# A nanobody against a thioredoxin domain-containing protein

The starting nanobody covered a largely hydrophobic surface on its target, a thioredoxin domain-containing protein from Pentapetalae. This surface ran from β-strands across a short helix and its flanking loops, with an acidic side chain beside the greasy ones.

Target sequence: VVVKFSATWCKNCKEIASTYRDLADKHPSLVFLSVDVDEMTEFCTSFDIKATPTFYFLRSGQPMDKLVGANKVDLRRMLATIAELSARM

Starting nanobody: QVQLQESGGGLVQAGGSLRLSCAASGYTSSIVFMGWYRQAPGKEREFVAAISRGGSALYADSVKGRFTISRDNAKNTVYLQMNSLKPEDTAVYYCAAGKDFFFISAYWGQGTQVTVSS

The predicted pose of the binder on its target:
């Protein structure tokens, strides 16, 4: 599972949106979720979200990794890693 | 200590509907999120939907528009209304309750089988 914490006013979130969508299309076996930090504040309370976008990478309910910011290279690499681990299991 | 009991699973034809229920008992004041995961044979358990105490809902893309999660805070019960069911929805559906929607330190039910025939 990949969770993106974002906001509609967030410039960096807009800049990475197409990359995120392309990656979601390439990994149909993964579940992609989007949380709006302003509209869905209860979904953010358990996590220290200090910047948007923030990406959490989870497997079987457990966090495996976290990416803060709109780094497309890191996002692609981390998604490829999670997808490969899910495929081998 | 929280106990979760699912109900409402069964066999249904494609295009049909089912409503799952999950009642929580025990120290339910610590529950912020309730939700549903499912596990098909040979696959990992996957997120379906979660709902906050305040009523905000989050859905997996594969079920948006077909499934609706709701909760009755007075009864500490979460519901999953499943419409337009497809054979790929066939799975054991697990209820979860906890302090976050990742359900890292969550309580889990025993599961209820949902089977969708074509």
């Amino acid at each position: 599972v990949v969770v993106k914490f974002s906001a509609t006013w967030c410039k960096n979130c807009k800049e990475i949106a197409s990359t995120y969508r392309d990656l979601a299309d390439k990994h149909p076996s993964l579940v992609f979720l989007s949380v709006d930090v302003d509209e869905m504040t209860e979904f953010c309370t358990s996590f220290d979200i200090k910047a948007t976008p923030t990406f959490y990478f989870l497997r079987s309910g457990q966090p495996m990794d976290k990416l803060v910011g709109a780094n497309k290279v890191d996002l692609r690499r981390m998604l490829a890693t999670i997808a490969e681990l899910s495929a081998r299991m | 200590q929280v106990q979760l009991q699912e109900s409402g699973g069964g066999l249904v034809q494609a295009g049909g509907s089912l409503r799952l229920s999950c009642a929580a008992s025990g120290y339910t004041s610590s529950i912020v999120f309730m939700g549903w995961y499912r596990q098909a044979p040979g696959k990992e358990r996957e997120f379906v939907a979660a709902i906050s105490r305040g009523g905000s809902a989050l859905y997996a893309d594969s079920v948006k528009g077909r499934f609706t999660i709701s909760r009755d805070n007075a009864k500490n019960t979460v519901y999953l209304q499943m419409n337009s069911l497809k054979p790929e929805d066939t799975a054991v559906y697990y209820c979860a309750a906890g302090k976050d929607f990742f359900f890292i330190s969550a309580y889990w039910g025993q599961g209820t089988q949902v089977t969708v025939s074509s």

All structures and effects on binding were predicted by computer, and none was measured. Residues are numbered sequentially along each chain, without an antibody numbering scheme.

At the start, the target's helical Phe43 was surrounded by nanobody residues Phe33 (CDR1), Ser56 and Leu58 (CDR2), and Phe101 (CDR3). The neighbouring target Glu42 accepted hydrogen bonds from CDR2. Each mutant was built on and compared with the template, meaning the best design up to that point.

## F102L and I104R

The CDR3 mutations F102L and I104R came out ahead in the prediction. Leu102 kept the contacts that phenylalanine had made with target Phe47 and Leu58, suggesting that an aromatic ring was unnecessary there. Ile104 had only grazed target Gly61, whereas Arg104 lay against both Gly61 and Phe47, as its long aliphatic stem allows. Either change could have supplied the gain, and the mutant became the template.

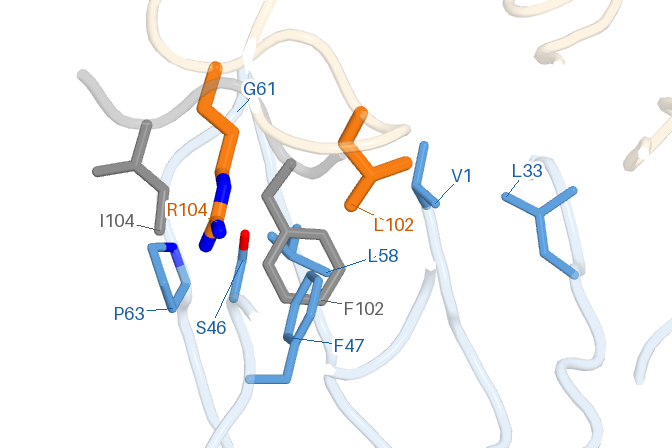
F102L and I104R near target Phe47, Leu58 and Gly61, with old side chains in gray, new ones in orange and target residues in blue. Each close-up shows one of several predicted models, with close polar atoms joined by dashes; the discussion ignores those that don't recur across predictions.

## G54K and F101W

Computed binding went up with G54K in CDR2 and F101W in CDR3. Position 54 traded a backbone hydrogen bond to target Glu42 for packing against it, placing a positive charge near the acid.

Phe101 had touched target Val3, Phe5, Val35, Phe43 and Phe47. Trp101 gave up Phe5 and Val35, reached Leu33, and formed a hydrogen bond to the backbone of Phe43. An indole offers both a broad hydrophobic face and an NH donor, which may have suited this patch, although its effect was not separated from the lysine's. Both mutations were carried forward.

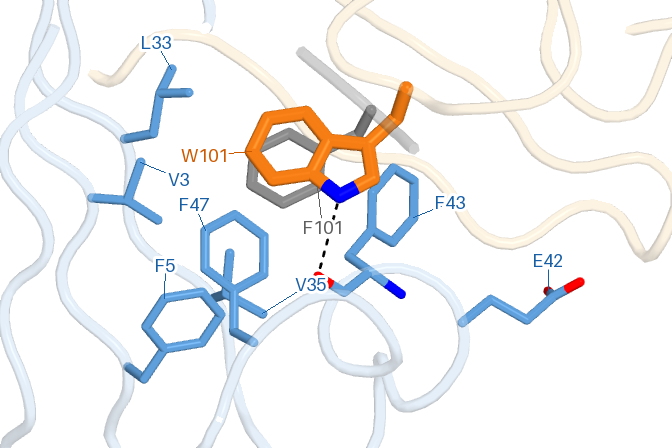
F101W among target Val3, Leu33, Phe43 and Phe47.

## L58F and L102R

Combining L58F in CDR2 with L102R in CDR3 gave far worse predicted binding, and no reliable pose emerged. In the template, nanobody Leu58 sat against target Val35, Met40 and Phe43, while Leu102 met target Leu58. A rigid ring may have crowded the first site, or a charge may have been unwelcome at the second. The template was kept.

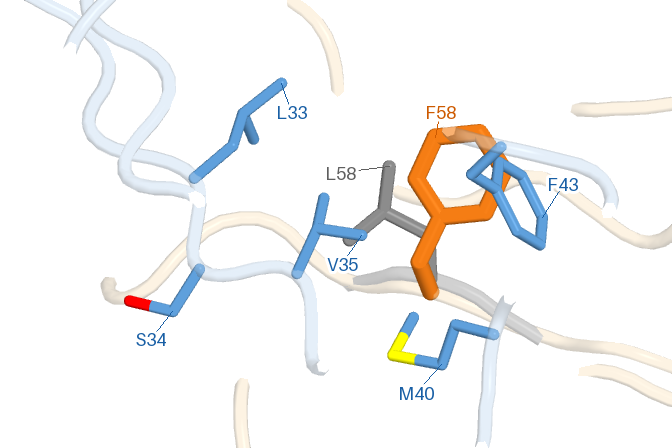
L58F laid onto the template's pose, beside target Val35, Met40 and Phe43.

## F33L and K54M

The mutant with F33L in CDR1 and K54M in CDR2 fell far behind in the prediction and could not be placed with confidence. Nanobody Phe33 had covered target Glu42 and Phe43, and Lys54 had rested on Glu42. Losing the ring and the positive charge together plausibly weakened the hold on this helix. Neither mutation was retained.

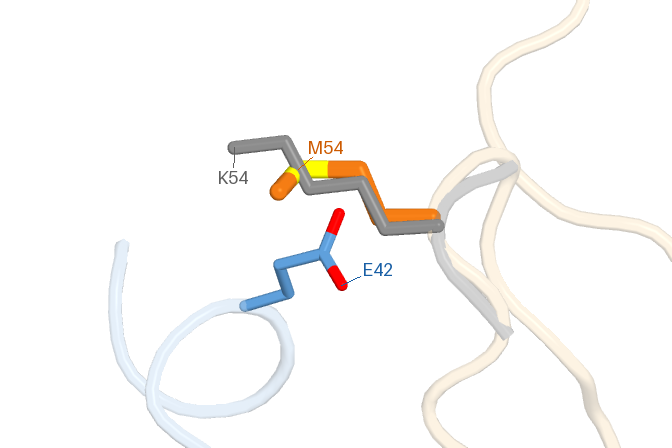
K54M superimposed on the template's pose, next to target Glu42.

## S52T and W101Y

With S52T in CDR2 and W101Y in CDR3, computed binding dropped sharply, leaving no trustworthy complex. Ser52 had hydrogen-bonded to target Glu42, and threonine's extra methyl group could have disturbed that geometry. Tyrosine lacked the indole NH of Trp101 and may have pushed a hydroxyl into the hydrophobic patch around target Leu33 and Phe47. The template stood.

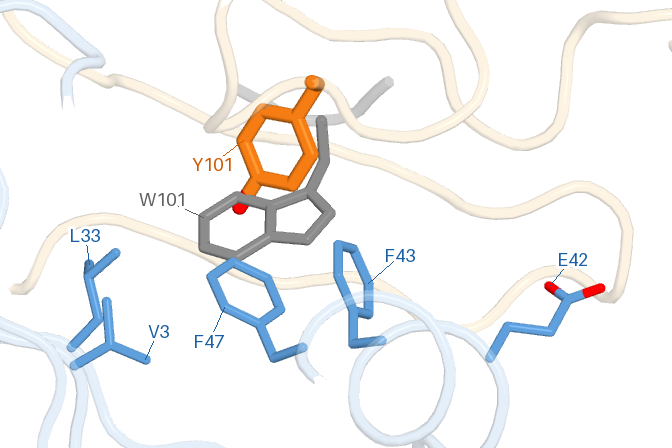
W101Y with target Val3, Leu33, Phe43 and Phe47.

## F33I and A57R

F33I, paired with A57R in CDR2, was predicted to bind much worse and was dropped. Its position on the target was uncertain. Branched isoleucine probably could not reproduce the flat face that Phe33 presented to target Glu42 and Phe43. Ala57 had only brushed target Met40 and Phe43, neither of which offered arginine a countercharge.

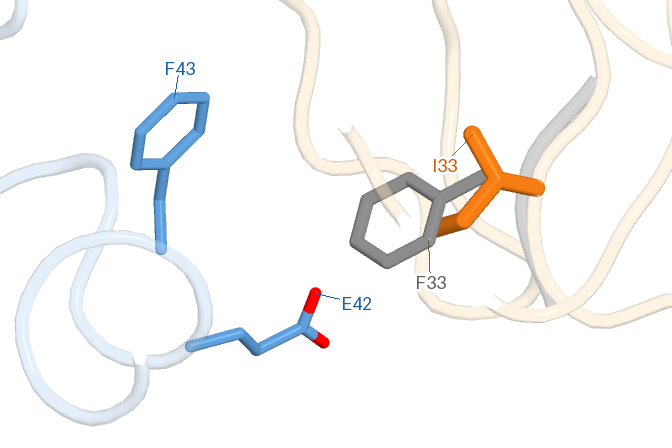
F33I beside target Glu42 and Phe43.

## L58F and W101Y

Bringing L58F and W101Y together also put the design far behind in the prediction, without a dependable pose. Nanobody Leu58 and Trp101 had both pressed on target Phe43, so its surroundings changed in two places. The replacements were still largely hydrophobic, hinting that shape mattered as well as greasiness. The template was unchanged.

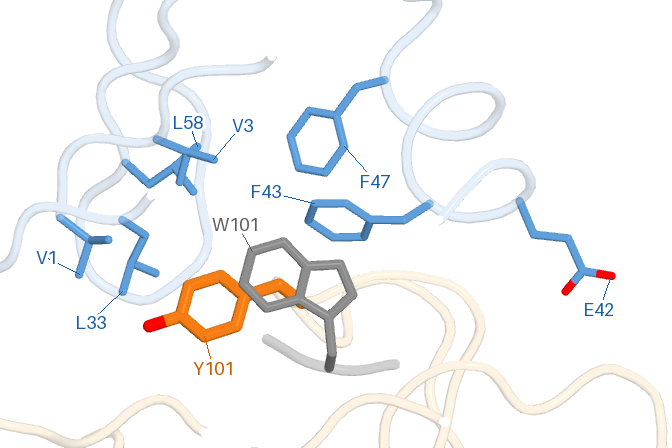
W101Y near target Leu33, Phe43 and Phe47.

## A57M and L58N

Computed binding went down steeply for the adjacent CDR2 mutations A57M and L58N, and no convincing arrangement was found. Asparagine is close to leucine in size, but its amide was probably a poor partner for target Val35, Met40 and Phe43. Methionine also added bulk where Ala57 had made only glancing contact. The pair was discarded.

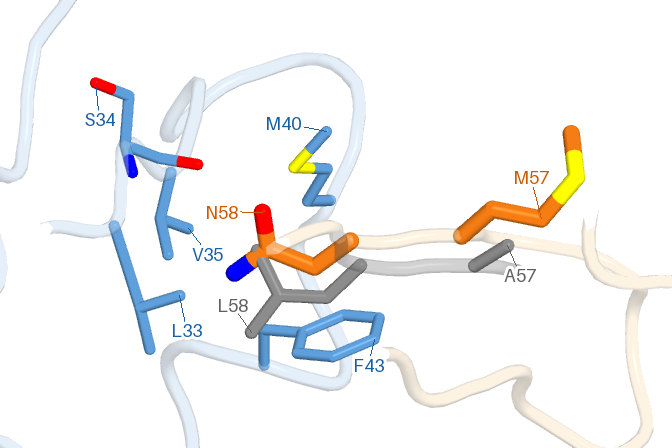
A57M and L58N alongside target Val35, Met40 and Phe43.

## F33L and S56T

F33L with S56T in CDR2 was predicted to bind far worse than the template, which stayed in place. The mutant had no well-defined pose. Ser56 had merely skimmed target Glu39, Met40, Glu42 and Phe43, and threonine was a modest change. Removing the Phe33 ring from the target helix therefore seemed the likelier cause, though it was not tested alone.

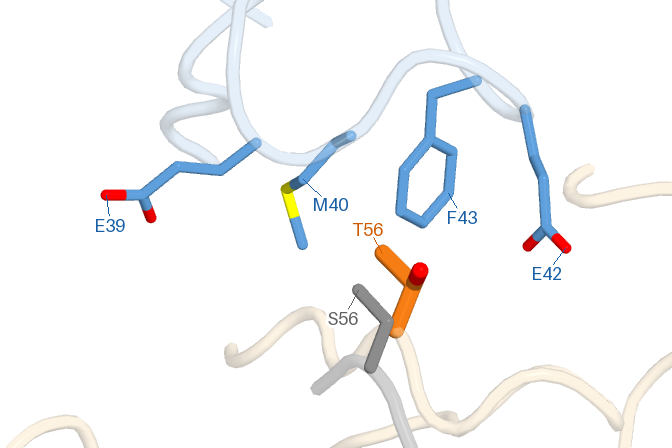
S56T near target Glu39, Met40, Glu42 and Phe43.

## S52A and L102H

The S52A and L102H mutant came out behind in the prediction, although it kept a pose. Ala52 still touched target Glu42 but, lacking a hydroxyl, lost the hydrogen bond. His102 left target Leu58, settled against Phe47 and hydrogen-bonded to the backbone of Gly61, while nanobody Arg104 picked up target Gln62. These additions apparently did not repay the lost polar anchor or hydrophobic contact, and the template was retained.

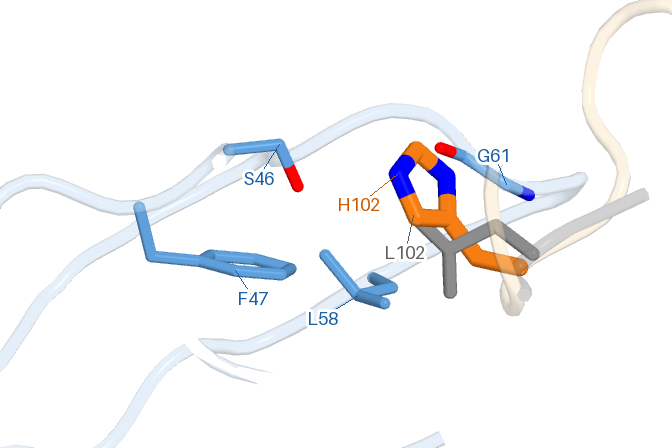
L102H with target Phe47, Leu58 and Gly61.

## F33L and A57G

Predicted binding was much worse when F33L was joined by A57G, and the nanobody's placement became unreliable. Glycine removed little contact, since Ala57 lay at the fringe of target Met40 and Phe43, but it could have loosened CDR2. The recurrence of this result with different partners for F33L pointed toward the ring against target Glu42 and Phe43. Neither change was kept.

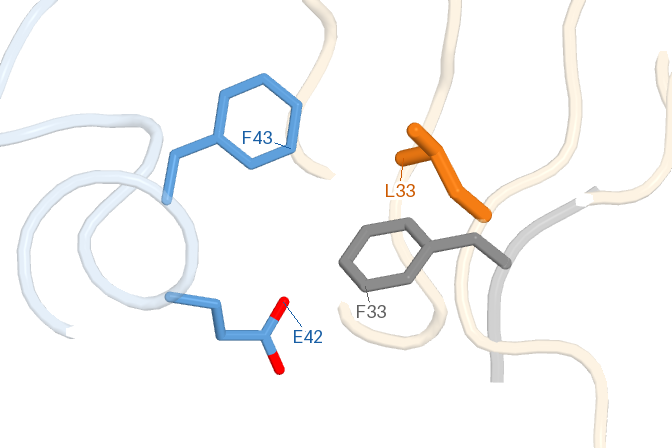
F33L against target Glu42 and Phe43.

## L58W and Y59S

L58W and Y59S, both in CDR2, landed far behind the template in the prediction and were set aside. No credible pose was obtained. Tryptophan may have been too large for the space that leucine filled among target Val35, Met40 and Phe43. Tyr59 had scarcely touched target Leu33, so any cost of serine might have come through the nanobody's own structure.

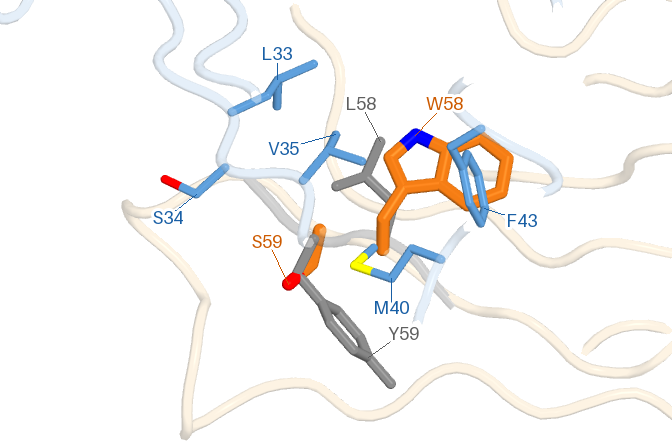
L58W and Y59S laid onto the template's pose, near target Leu33, Val35, Met40 and Phe43.

## F33E and A50L

Introducing F33E along with A50L in CDR2 sent computed binding far down, with no secure placement. Glutamate replaced the Phe33 ring with a negative charge where it would be expected to repel target Glu42. Ala50 had lightly touched target Phe43, and there may have been no room for leucine. The template remained as it was.

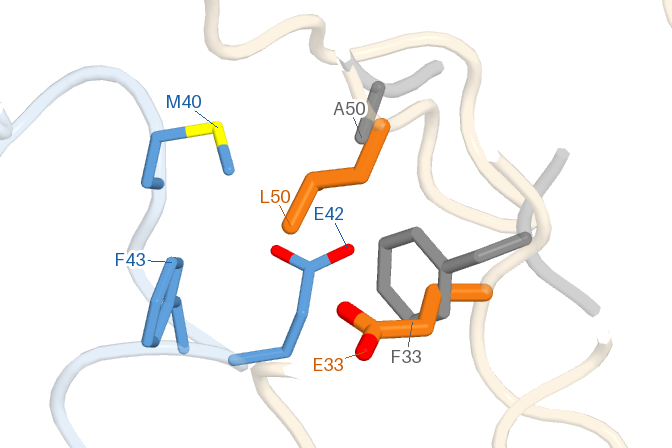
F33E and A50L facing target Met40, Glu42 and Phe43.

## G98D and S105N

The mutant carrying G98D and S105N in CDR3 was predicted to bind better. Neither position made steady contact with the target before or after, so direct contacts did not explain the gain.

Elsewhere, framework Asp61 gained a hydrogen bond to the backbone of target Ser34. Leu102 gained target Gly61 and lost target Leu58, and Trp101 lost target Val3. The mutations may have reshaped CDR3 and shifted how the nanobody sat. This mutant became the template.

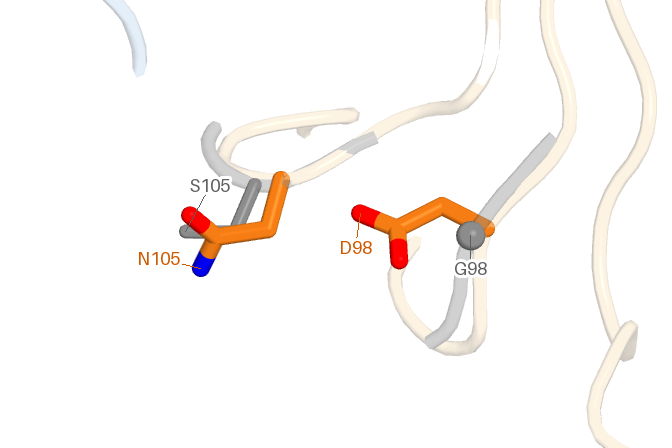
G98D and S105N, with no target residue close enough to be drawn.

## F33W and L102A

Against the updated template, F33W with L102A came out far behind in the prediction and lacked a reliable pose. Tryptophan kept an aromatic face for target Glu42 and Phe43 but may have overfilled the site. Alanine was probably too short to maintain Leu102's packing on target Phe47 and Gly61. Both were rejected.

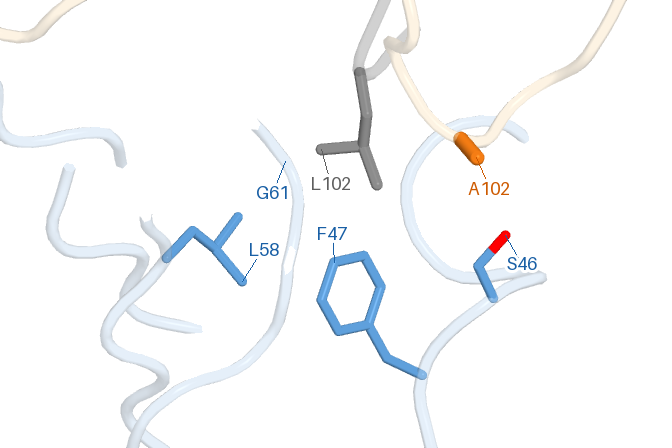
L102A overlaid on the template's pose, near target Phe47, Leu58 and Gly61.

## Y59D and W101P

Computed binding fell heavily with Y59D and W101P, and the complex could not be modelled confidently. Proline removed the indole that had spanned target Leu33, Phe43 and Phe47, along with its hydrogen bond, and would also constrain CDR3. Aspartate put a charge where Tyr59 had grazed hydrophobic target Leu33. The template was kept.

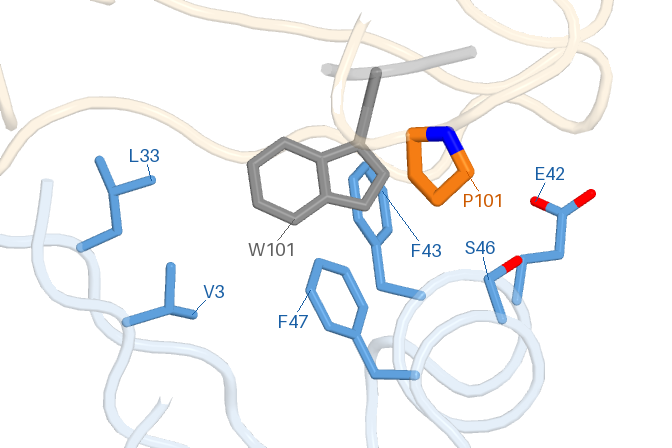
W101P beside target Leu33, Phe43 and Phe47.

## F33I and L58Q

The F33I and L58Q combination was predicted to bind much worse, gave no settled pose and was not adopted. Nanobody Leu58 had nestled among target Leu33, Val35, Met40 and Phe43, where a glutamine amide would find few polar partners. With the Phe33 ring gone too, target Phe43 probably lost much of its cover.

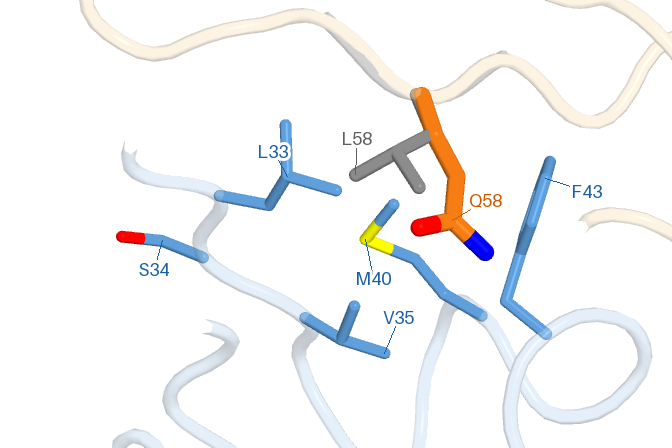
L58Q placed on the template's pose, among target Leu33, Val35, Met40 and Phe43.

## F33L and S52Y

F33L together with S52Y ended far behind in the prediction, again without a trustworthy pose. Both positions had met target Glu42. Tyrosine carries its hydroxyl much farther out than serine and probably could not preserve the hydrogen bond, nor did its ring appear to compensate for losing Phe33. The template stayed.

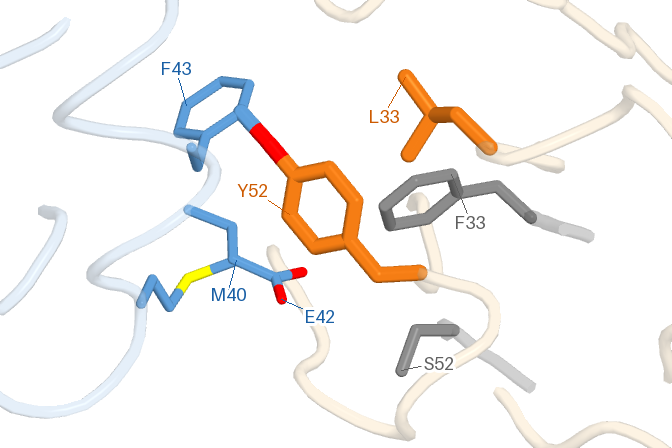
F33L and S52Y near target Met40, Glu42 and Phe43.

## The final design

The best design carried G54K, G98D, F101W, F102L, I104R and S105N. It was predicted to bind far better than the starting nanobody, though confidence in its interface was only moderate.

Final nanobody: QVQLQESGGGLVQAGGSLRLSCAASGYTSSIVFMGWYRQAPGKEREFVAAISRKGSALYADSVKGRFTISRDNAKNTVYLQMNSLKPEDTAVYYCAADKDWLFRNAYWGQGTQVTVSS

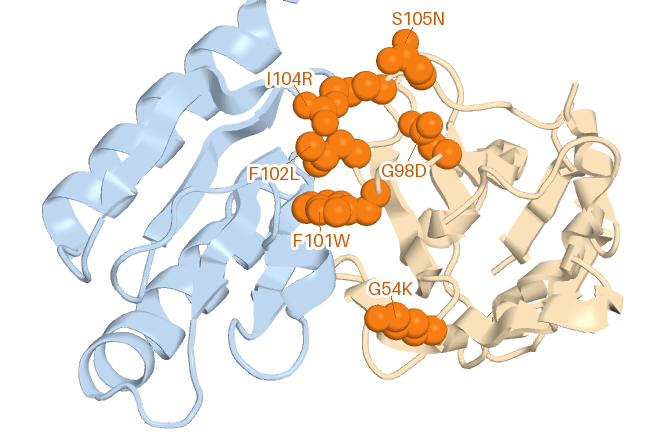
The final complex, with the target in pale blue, the nanobody in pale orange and side chains that differ from the start as orange spheres.

## What this target wants from a binder

The predictions favored a closely fitted hydrophobic cover for target Phe43 and its neighbours. On the nanobody, this meant phenylalanine at 33, leucine at 58, and tryptophan at 101, which also hydrogen-bonded to the target backbone. Beside target Glu42, they favored the small hydroxyl of Ser52 and accommodated Lys54. Toward target Phe47 and Gly61, Leu102 and Arg104 formed the preferred combination, while Asp98 and Asn105 appeared to help indirectly.

The framework also contributed in the final model. Nanobody Phe47 packed on target Leu33, Glu46 touched target Val31, and Glu44 formed a salt bridge with target Arg59. Asp61 hydrogen-bonded to target Phe32 and Ser34. These positions were never varied.

The predictions disfavored mutants that replaced Phe33 or Ser52, made position 58 polar or aromatic, put tyrosine or proline at 101, or put arginine, histidine or alanine at 102. Because mutations always came in pairs, each preference remains an inference, best supported at positions 33 and 58, where varied replacements with varied partners all fared poorly.